# Reading side-chain swaps in a nanobody against 7-cyano-7-deazaguanine reductase

The target is an NADPH-dependent 7-cyano-7-deazaguanine reductase from Pseudomonadota, an enzyme of queuosine biosynthesis. Its site spans several strands, the adjoining loops and one side of a helix, mixing aromatic and charged residues.

Target sequence: MPPLKKSILETFTNPAPSRNYFINMEIPEFTSLCPLTGQPDFATFKLVYVPDKLCVELKSLKLYMWSYRNKKAFHEKLTNKILDDIARVSKPKFIRLKGRFFVRGGIFTTITTEKKAKNWNPEEYIHVPSVEDGRSYVD

Starting nanobody, 117 residues: QVQLQESGGGLVEAGGSLRLSCLGSGLFSRVAILGWFRQAPGKEREFVASIGMRSGITNYADSVKGRFTISRDNAKNTVYLQMSSLKPEDTAVYYCAGFLRTAVMVWGQGTQVTVSS

Here is the predicted structure of the unmutated complex.
Amino acid sequence: MPPLKKSILETFTNPAPSRNYFINMEIPEFTSLCPLTGQPDFATFKLVYVPDKLCVELKSLKLYMWSYRNKKAFHEKLTNKILDDIARVSKPKFIRLKGRFFVRGGIFTTITTEKKAKNWNPEEYIHVPSVEDGRSYVD
Amino acid sequence: QVQLQESGGGLVEAGGSLRLSCLGSGLFSRVAILGWFRQAPGKEREFVASIGMRSGITNYADSVKGRFTISRDNAKNTVYLQMSSLKPEDTAVYYCAGFLRTAVMVWGQGTQVTVSS
Repeated sequence: MPPLKKSILETFTNPAPSRNYFINMEIPEFTSLCPLTGQPDFATFKLVYVPDKLCVELKSLKLYMWSYRNKKAFHEKLTNKILDDIARVSKPKFIRLKGRFFVRGGIFTTITTEKKAKNWNPEEYIHVPSVEDGRSYVD
Repeated sequence: QVQLQESGGGLVEAGGSLRLSCLGSGLFSRVAILGWFRQAPGKEREFVASIGMRSGITNYADSVKGRFTISRDNAKNTVYLQMSSLKPEDTAVYYCAGFLRTAVMVWGQGTQVTVSS
């Protein structure tokens, strides 16, 4: 019997389910492989989500993101797959993933994808920190 | 700013070893991934090896696996490329490159490695 593919992502119970708050995570050392050349593609991911019942366990997220280092993938498919996998296990009220890819030839690709729960309709949107909106970066 | 300076290149006989160094200065803590690339005459620049500056996770081009080792000394703001079992095909200018969290990339000036038969 062939081994079943095991989910790397783990969750834990949201300790503050009665309020909305966002969790902002940076994954600055992301690596995957170019599907055409097989050489590394480097990226920085930023993840923000508003938890419902579950939060994503950080060590498992780190291992999940590192699992891509030897995988060939188009940037667009990869970013959406990562969002979908995290959303599937954590079922957040809102989730957004932004990937900033450095490709050869000087073209920088930024992909932002998001998902919200059915019937999630907040009075106030959760903002990504302004560091990525062209304001000053932390030195 | 981040600035990178390679050193340790030179002439070596086939089968020999060299250690390249990439010294970072300025705001070097901003570098998320440091990589080594090389460019032989008449060829495009190609990936050699990379290391995650906090995770320590390494990647290698197939052509150098088992022969080259990338390592870091964060206290000295330095990344090393230990090259062994060198071949004439390894002759190139070797560049270090820093991939910053902001998706900005910085390059060093390069150091020549020449492997003689």

Numbering is sequential along each chain, with no antibody scheme. All structures and binding effects here are inferred by computation, not observed. Swaps are always in the binder, and each candidate is built on the reference, meaning the best design so far.

## Candidate 1

Arg30 goes to Tyr, Ile33 to Val and Gly52 to Ile. In CDR1, Arg30 grazes the target's C-terminal tail and Ile33 rests against target Glu29 and Phe42. Gly52, in CDR2, just reaches that same glutamate.

After these swaps, the binder is predicted to bind far more loosely, with no reliable pose. Valine may leave a gap or isoleucine may crowd the glycine's space, but the effects cannot be separated.

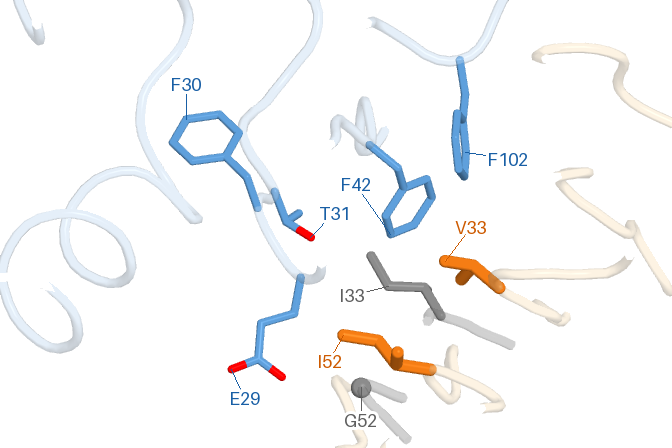
Ile33 to Val and Gly52 to Ile near target Glu29 and Phe42, with old side chains gray, new ones orange and target residues blue. These views use one predicted model apiece and draw its polar contacts as dashes; the description keeps to bonds found in a majority of the models.

## Candidate 2

Met53 goes to Leu and Phe99 to Lys. The backbone of Met53 hydrogen-bonds to target Glu29, while Phe99, in CDR3, lies against target Phe42 and Phe102.

Under this pair, predicted affinity drops sharply. No dependable pose emerges, so the contacts cannot tell us whether either swap, or only their combination, is responsible.

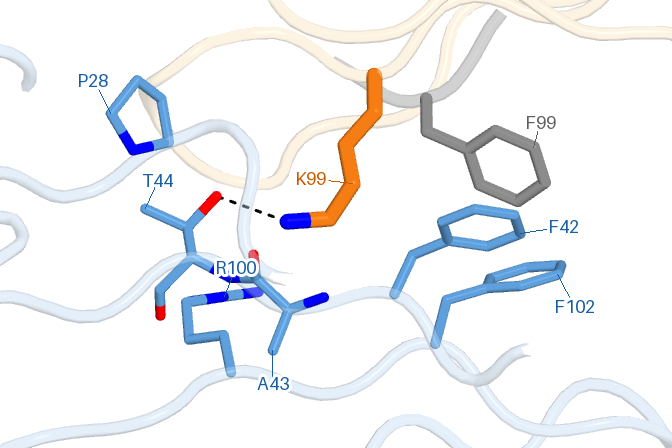
Phe99 to Lys beside target Pro28, Phe42, Thr44 and Phe102.

## Candidate 3

Here the swaps are Gly52 to His, Phe99 to Arg and Leu100 to His. Phe99 contacts the target's two phenylalanines, while Gly52 and Leu100 only brush target Glu29 and Thr44, respectively.

The modelled complex appears much less stable than the reference, and its geometry is uncertain. Bulky polar groups may be hard to accommodate in both loops at once.

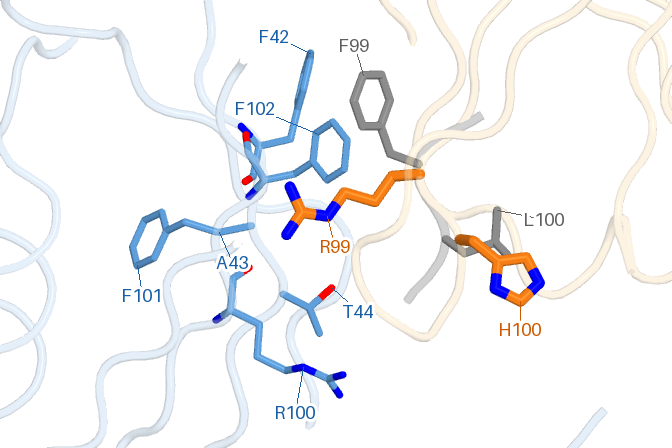
Phe99 to Arg and Leu100 to His, laid onto the earlier pose near target Phe42, Thr44 and Phe102.

## Candidate 4

Phe99 to Pro is the only swap, replacing the ring that meets target Phe42 and Phe102.

This is predicted to be a weaker binder than the reference, without a trustworthy pose. Proline has little reach and restricts the backbone, which could distort the base of CDR3.

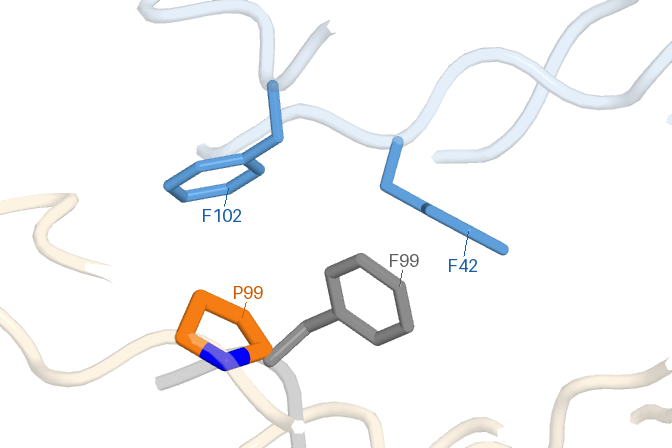
Phe99 to Pro with target Phe42 and Phe102.

## Candidate 5

Arg30 goes to Ser, Arg54 to Glu and Thr102 to Ser. Arg54 bonds to target Glu29 through its backbone. Arg30 skims the target's tail, and Thr102 skims target Arg100.

After these swaps, the binder is expected to bind tighter, and all three carry into the new reference.

Glu54 keeps the backbone bond, and neither serine makes a steady contact. Binder Asn59 gains a hydrogen bond to the backbone of target Arg69, while binder Arg101 loses its backbone bond to target Thr44. Shedding positive charge may suit a site bearing lysine and arginines, though no swap is isolated.

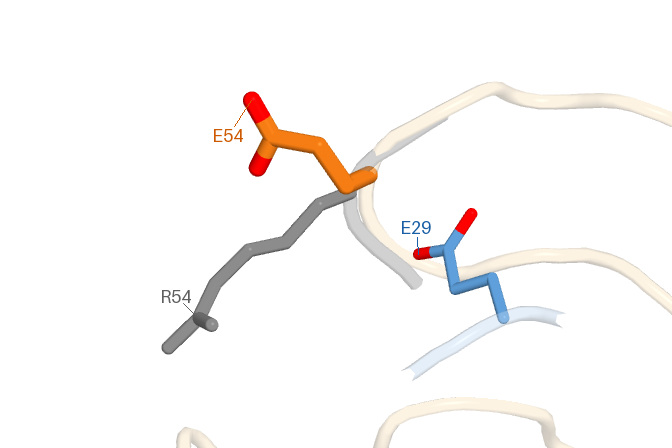
Arg54 to Glu next to target Glu29.

## Candidate 6

Ala32 goes to Leu, Gly52 to Lys and Ser55 to His. Ala32 sits against target Pro28, and Gly52 lies by target Glu29. Ser55 hydrogen-bonds to that glutamate through both backbone and side chain, and touches target Trp66.

Under these swaps, computed affinity falls steeply and the binder finds no clear placement. Three small residues grow together, so crowding is a plausible cause.

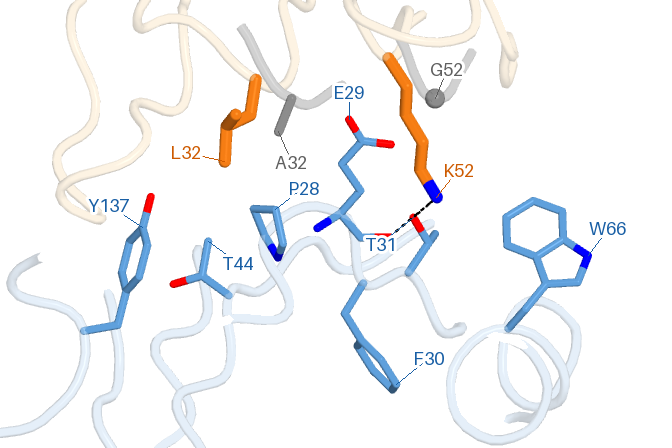
Ala32 to Leu and Gly52 to Lys around target Pro28, Glu29 and Trp66.

## Candidate 7

Phe99 to Lys now comes alone, exchanging the ring that lies against target Phe42 and Phe102.

The complex is predicted to be more stable than the reference, so Lys99 is kept.

The lysine lies along target Phe42 and Ala43 and hydrogen-bonds to target Thr44 and the backbone of target Pro28. Its carbon chain probably preserves some packing while its amine reaches oxygens that a phenyl ring cannot bond to. Binder Glu54 now touches target Lys62, Arg101 regains its bond, and Asn59 loses its own.

Candidate 2 had this lysine too, so either Met53 to Leu or the older background probably made the difference there.

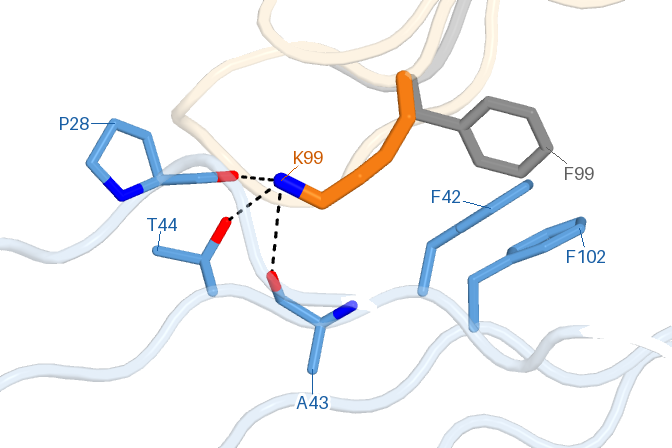
Phe99 to Lys among target Pro28, Phe42, Ala43, Thr44 and Phe102.

## Candidate 8

Met53 goes to His, Ser55 to Ala and Lys99 to Val. Met53 now only grazes target Glu29, Ser55 bonds to it, and Lys99 bonds to target Pro28 and Thr44.

The prediction is a much weaker binder than the reference, with no settled pose. Neither alanine nor valine has a side chain that can hydrogen-bond, so two polar anchors may go at once.

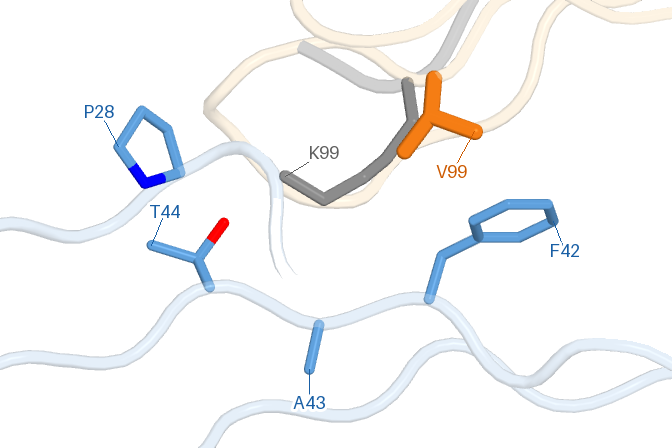
Lys99 to Val with target Pro28, Phe42, Ala43 and Thr44.

## Candidate 9

The swaps are Ser55 to Tyr, Lys99 to Tyr and Ala103 to Gln. The first two residues bond to target Glu29 and Thr44, respectively, and Ala103 nestles against target Arg100.

After these swaps, modelled binding is far looser and the pose is unresolved. All three replacements are bulkier and might not fit where the originals do.

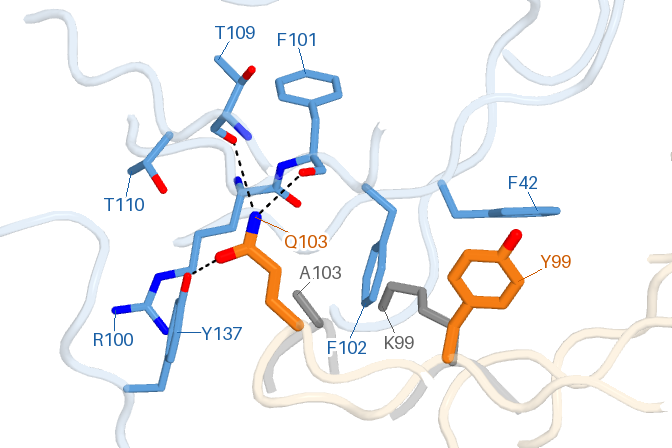
Ala103 to Gln and Lys99 to Tyr near target Phe42, Arg100 and Phe102.

## Candidate 10

In CDR3, Ser102 goes to Ile and Ala103 to Ser. Ser102 lightly touches target Thr44 and Arg100, and Ala103 rests on that arginine.

Under this pair, predicted affinity moves downward.

Ile102 makes only glancing contact with target Arg100. Ser103 keeps the packing and adds hydrogen bonds to target Thr44 and the backbones of both target residues, and binder Met53 regains its bond to target Glu29. However, binder Ala32 loses contact with that glutamate, and Glu54 loses its packing and salt bridge with target Lys62. The new bonds may come at the price of a poorer fit elsewhere.

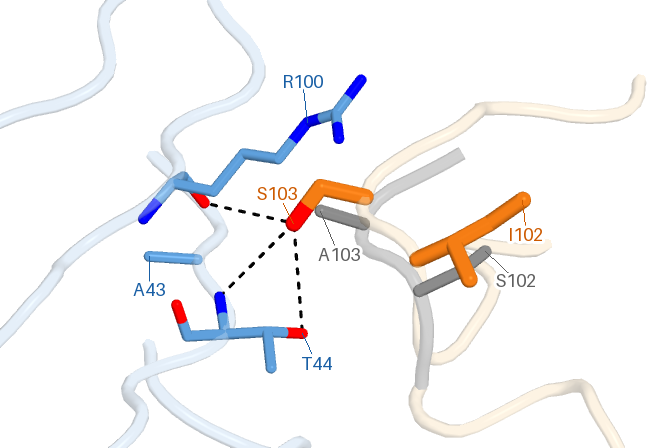
Ala103 to Ser and Ser102 to Ile beside target Ala43, Thr44 and Arg100.

## Candidate 11

Ser55 goes to Thr, Arg101 to Lys and Ala103 to Asn. Ser55 meets target Glu29 and Trp66, and Ala103 meets target Arg100. Arg101 leans on target Pro28 and bonds through its backbone to target Thr44.

The computed complex appears far less stable than the reference, with no convincing pose. The swaps look mild, but even an added methyl or amide could disturb a close fit.

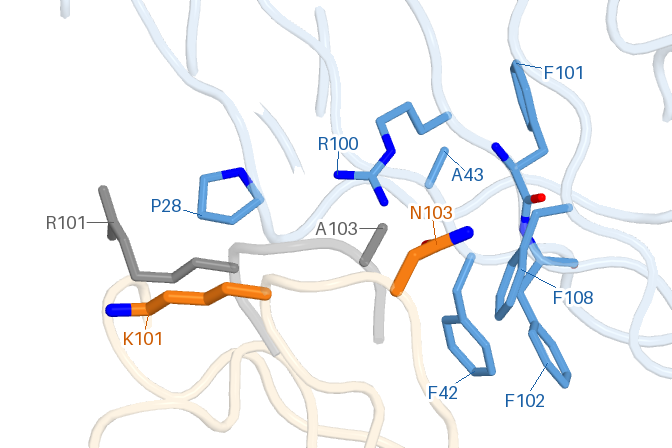
Ala103 to Asn and Arg101 to Lys near target Pro28, Phe42 and Arg100.

## Candidate 12

Ser55 goes to Gly and Leu100 to Arg. The serine bonds to target Glu29 and touches target Trp66, while the leucine hardly reaches target Thr44.

This is expected to be a much weaker binder than the reference, and it cannot be placed reliably. Glycine gives up the hydroxyl, and arginine puts a third consecutive positive charge in CDR3. Either could matter.

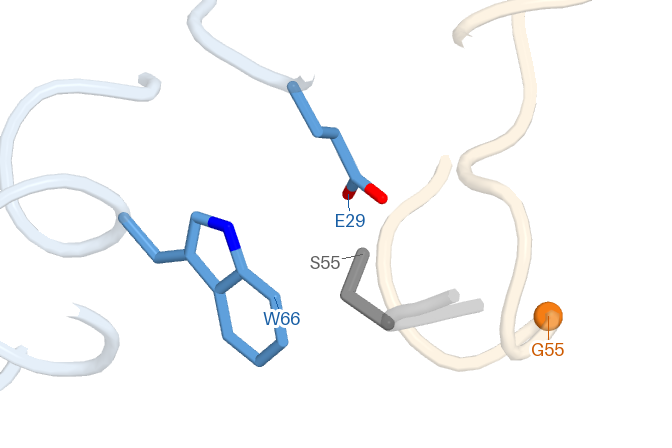
Ser55 to Gly, laid onto the earlier pose with target Glu29 and Trp66.

## Candidate 13

Ser55 goes to Asp, Asn59 to Ala and Ala103 to Leu. Ser55 bonds to target Glu29, and Ala103 contacts target Arg100. Asn59, in CDR2, brushes target Thr31, Leu33, Arg69 and Asn70.

After these swaps, predicted binding is far looser, with no firm pose. Aspartate would face the glutamate with a like charge, though the other swaps may contribute.

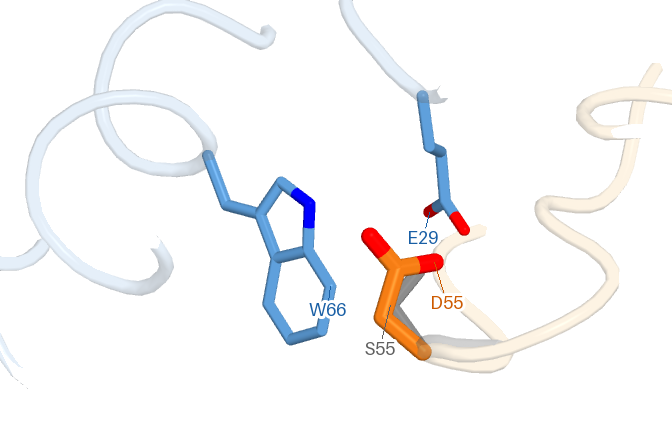
Ser55 to Asp, laid onto the earlier pose with target Glu29 and Trp66.

## Candidate 14

Lys99 goes to Gly, Ala103 to Gly and Met105 to Gln. These CDR3 residues lie against target Phe42, Arg100 and Phe102, respectively, and Lys99 also supplies hydrogen bonds.

Under these swaps, modelled affinity plunges and no clear pose remains. Together they probably strip away packing and make the loop floppier.

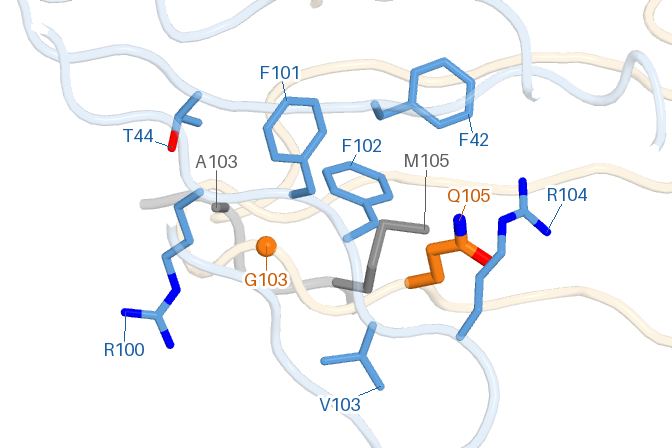
Met105 to Gln and Ala103 to Gly near target Phe42, Arg100 and Phe102.

## Candidate 15

Asn59 to Asp stands alone. The asparagine has only light contact with target Thr31, Leu33, Arg69 and Asn70.

The complex is predicted to be far less stable than the reference, and its pose is unreliable. Such faint contacts do not explain so large an effect. Aspartate has nearly the same shape, so the cause may be its charge or the loss of a hydrogen-bond donor.

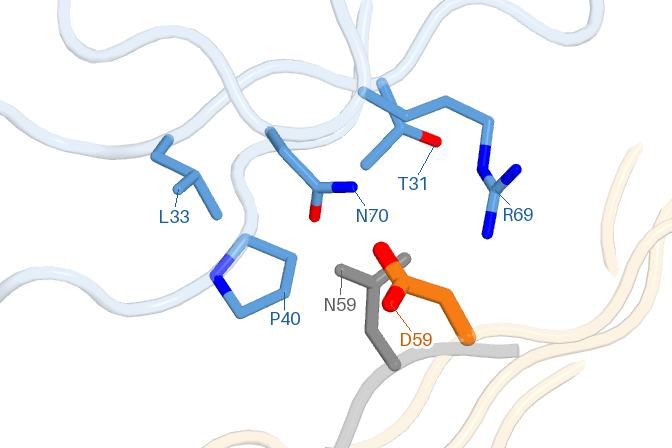
Asn59 to Asp among target Thr31, Leu33, Pro40, Arg69 and Asn70.

## Candidate 16

Phe28 and Ile57 both go to Tyr. Phe28, in CDR1, has no lasting target contact, while Ile57, in CDR2, sits against Trp66 and Arg69 on the target's helix.

This is predicted to be a stronger binder than the reference, and both swaps carry forward.

Tyr28 still makes no steady contact, and Tyr57 keeps the same partners. A flat ring may cover tryptophan and arginine better than isoleucine does, but an indirect effect of Tyr28 cannot be excluded.

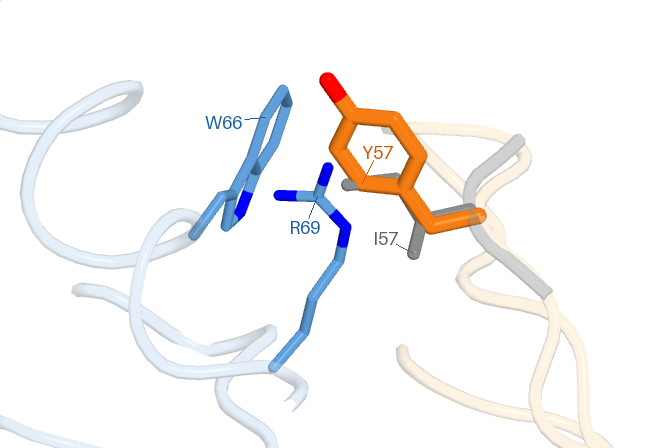
Ile57 to Tyr against target Trp66 and Arg69.

## Candidate 17

Ser55 to Tyr is tested by itself. The serine bonds to target Glu29 through backbone and side chain while touching target Trp66.

After this swap, the binder is expected to bind far more loosely, with no credible pose. Tyrosine keeps a hydroxyl but holds it much farther out. Given the other replacements tried here, the position seems to need serine's particular combination of small size and hydrogen bonding.

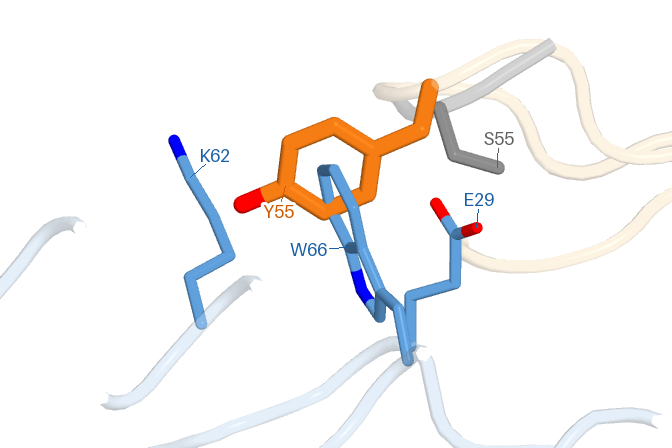
Ser55 to Tyr, laid onto the earlier pose with target Glu29, Lys62 and Trp66.

## The best design and what the target wants

Candidate 16 is the best overall, with a confidently modelled interface and much stronger predicted binding than the start. It carries Phe28 to Tyr, Arg30 to Ser, Arg54 to Glu, Ile57 to Tyr, Phe99 to Lys and Thr102 to Ser.

Final sequence: QVQLQESGGGLVEAGGSLRLSCLGSGLYSSVAILGWFRQAPGKEREFVASIGMESGYTNYADSVKGRFTISRDNAKNTVYLQMSSLKPEDTAVYYCAGKLRSAVMVWGQGTQVTVSS

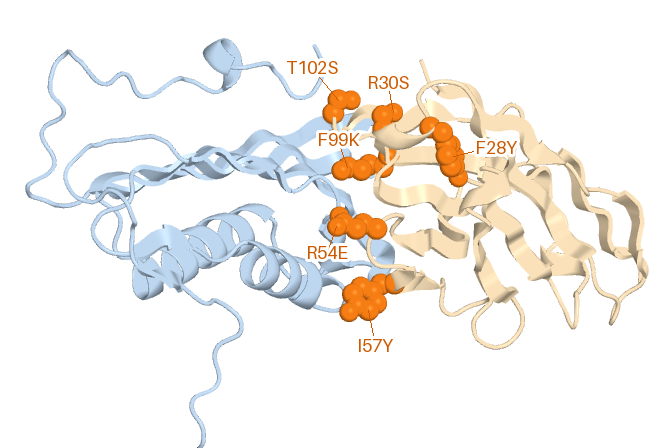
The final complex, with the target pale blue, the binder pale orange and side chains that differ from the start as orange spheres.

The predictions favor a CDR2 that holds target Glu29 with the backbones of binder residues 53 to 55 and the hydroxyl of Ser55. Beside it, binder Glu54 forms a salt bridge with target Lys62, despite sitting close to the like-charged Glu29. Binder Tyr57 covers target Trp66 and Arg69. Both residues arrived with other swaps, so their individual value is uncertain.

In CDR3, the best-supported gain is Lys99, a long hydrogen-bond donor that lies along target Phe42 and reaches target Thr44 and the backbones of Pro28 and Ala43. Binder Arg101, Ala103 and Met105 pack against target Pro28, Arg100 and Phe102, respectively. Nonpolar Ala32, Ile33 and Phe47, together with Ser50, complete the binder's cover of target Pro28, Glu29, Pro40 and Phe42.

The predictions most directly disfavor Tyr at binder position 55, Asp at 59 and Pro at 99, each tested alone. Enlarging Gly52 or replacing Ala103 also always accompanied poorer predicted binding, but only in combinations, so treat those as cautions.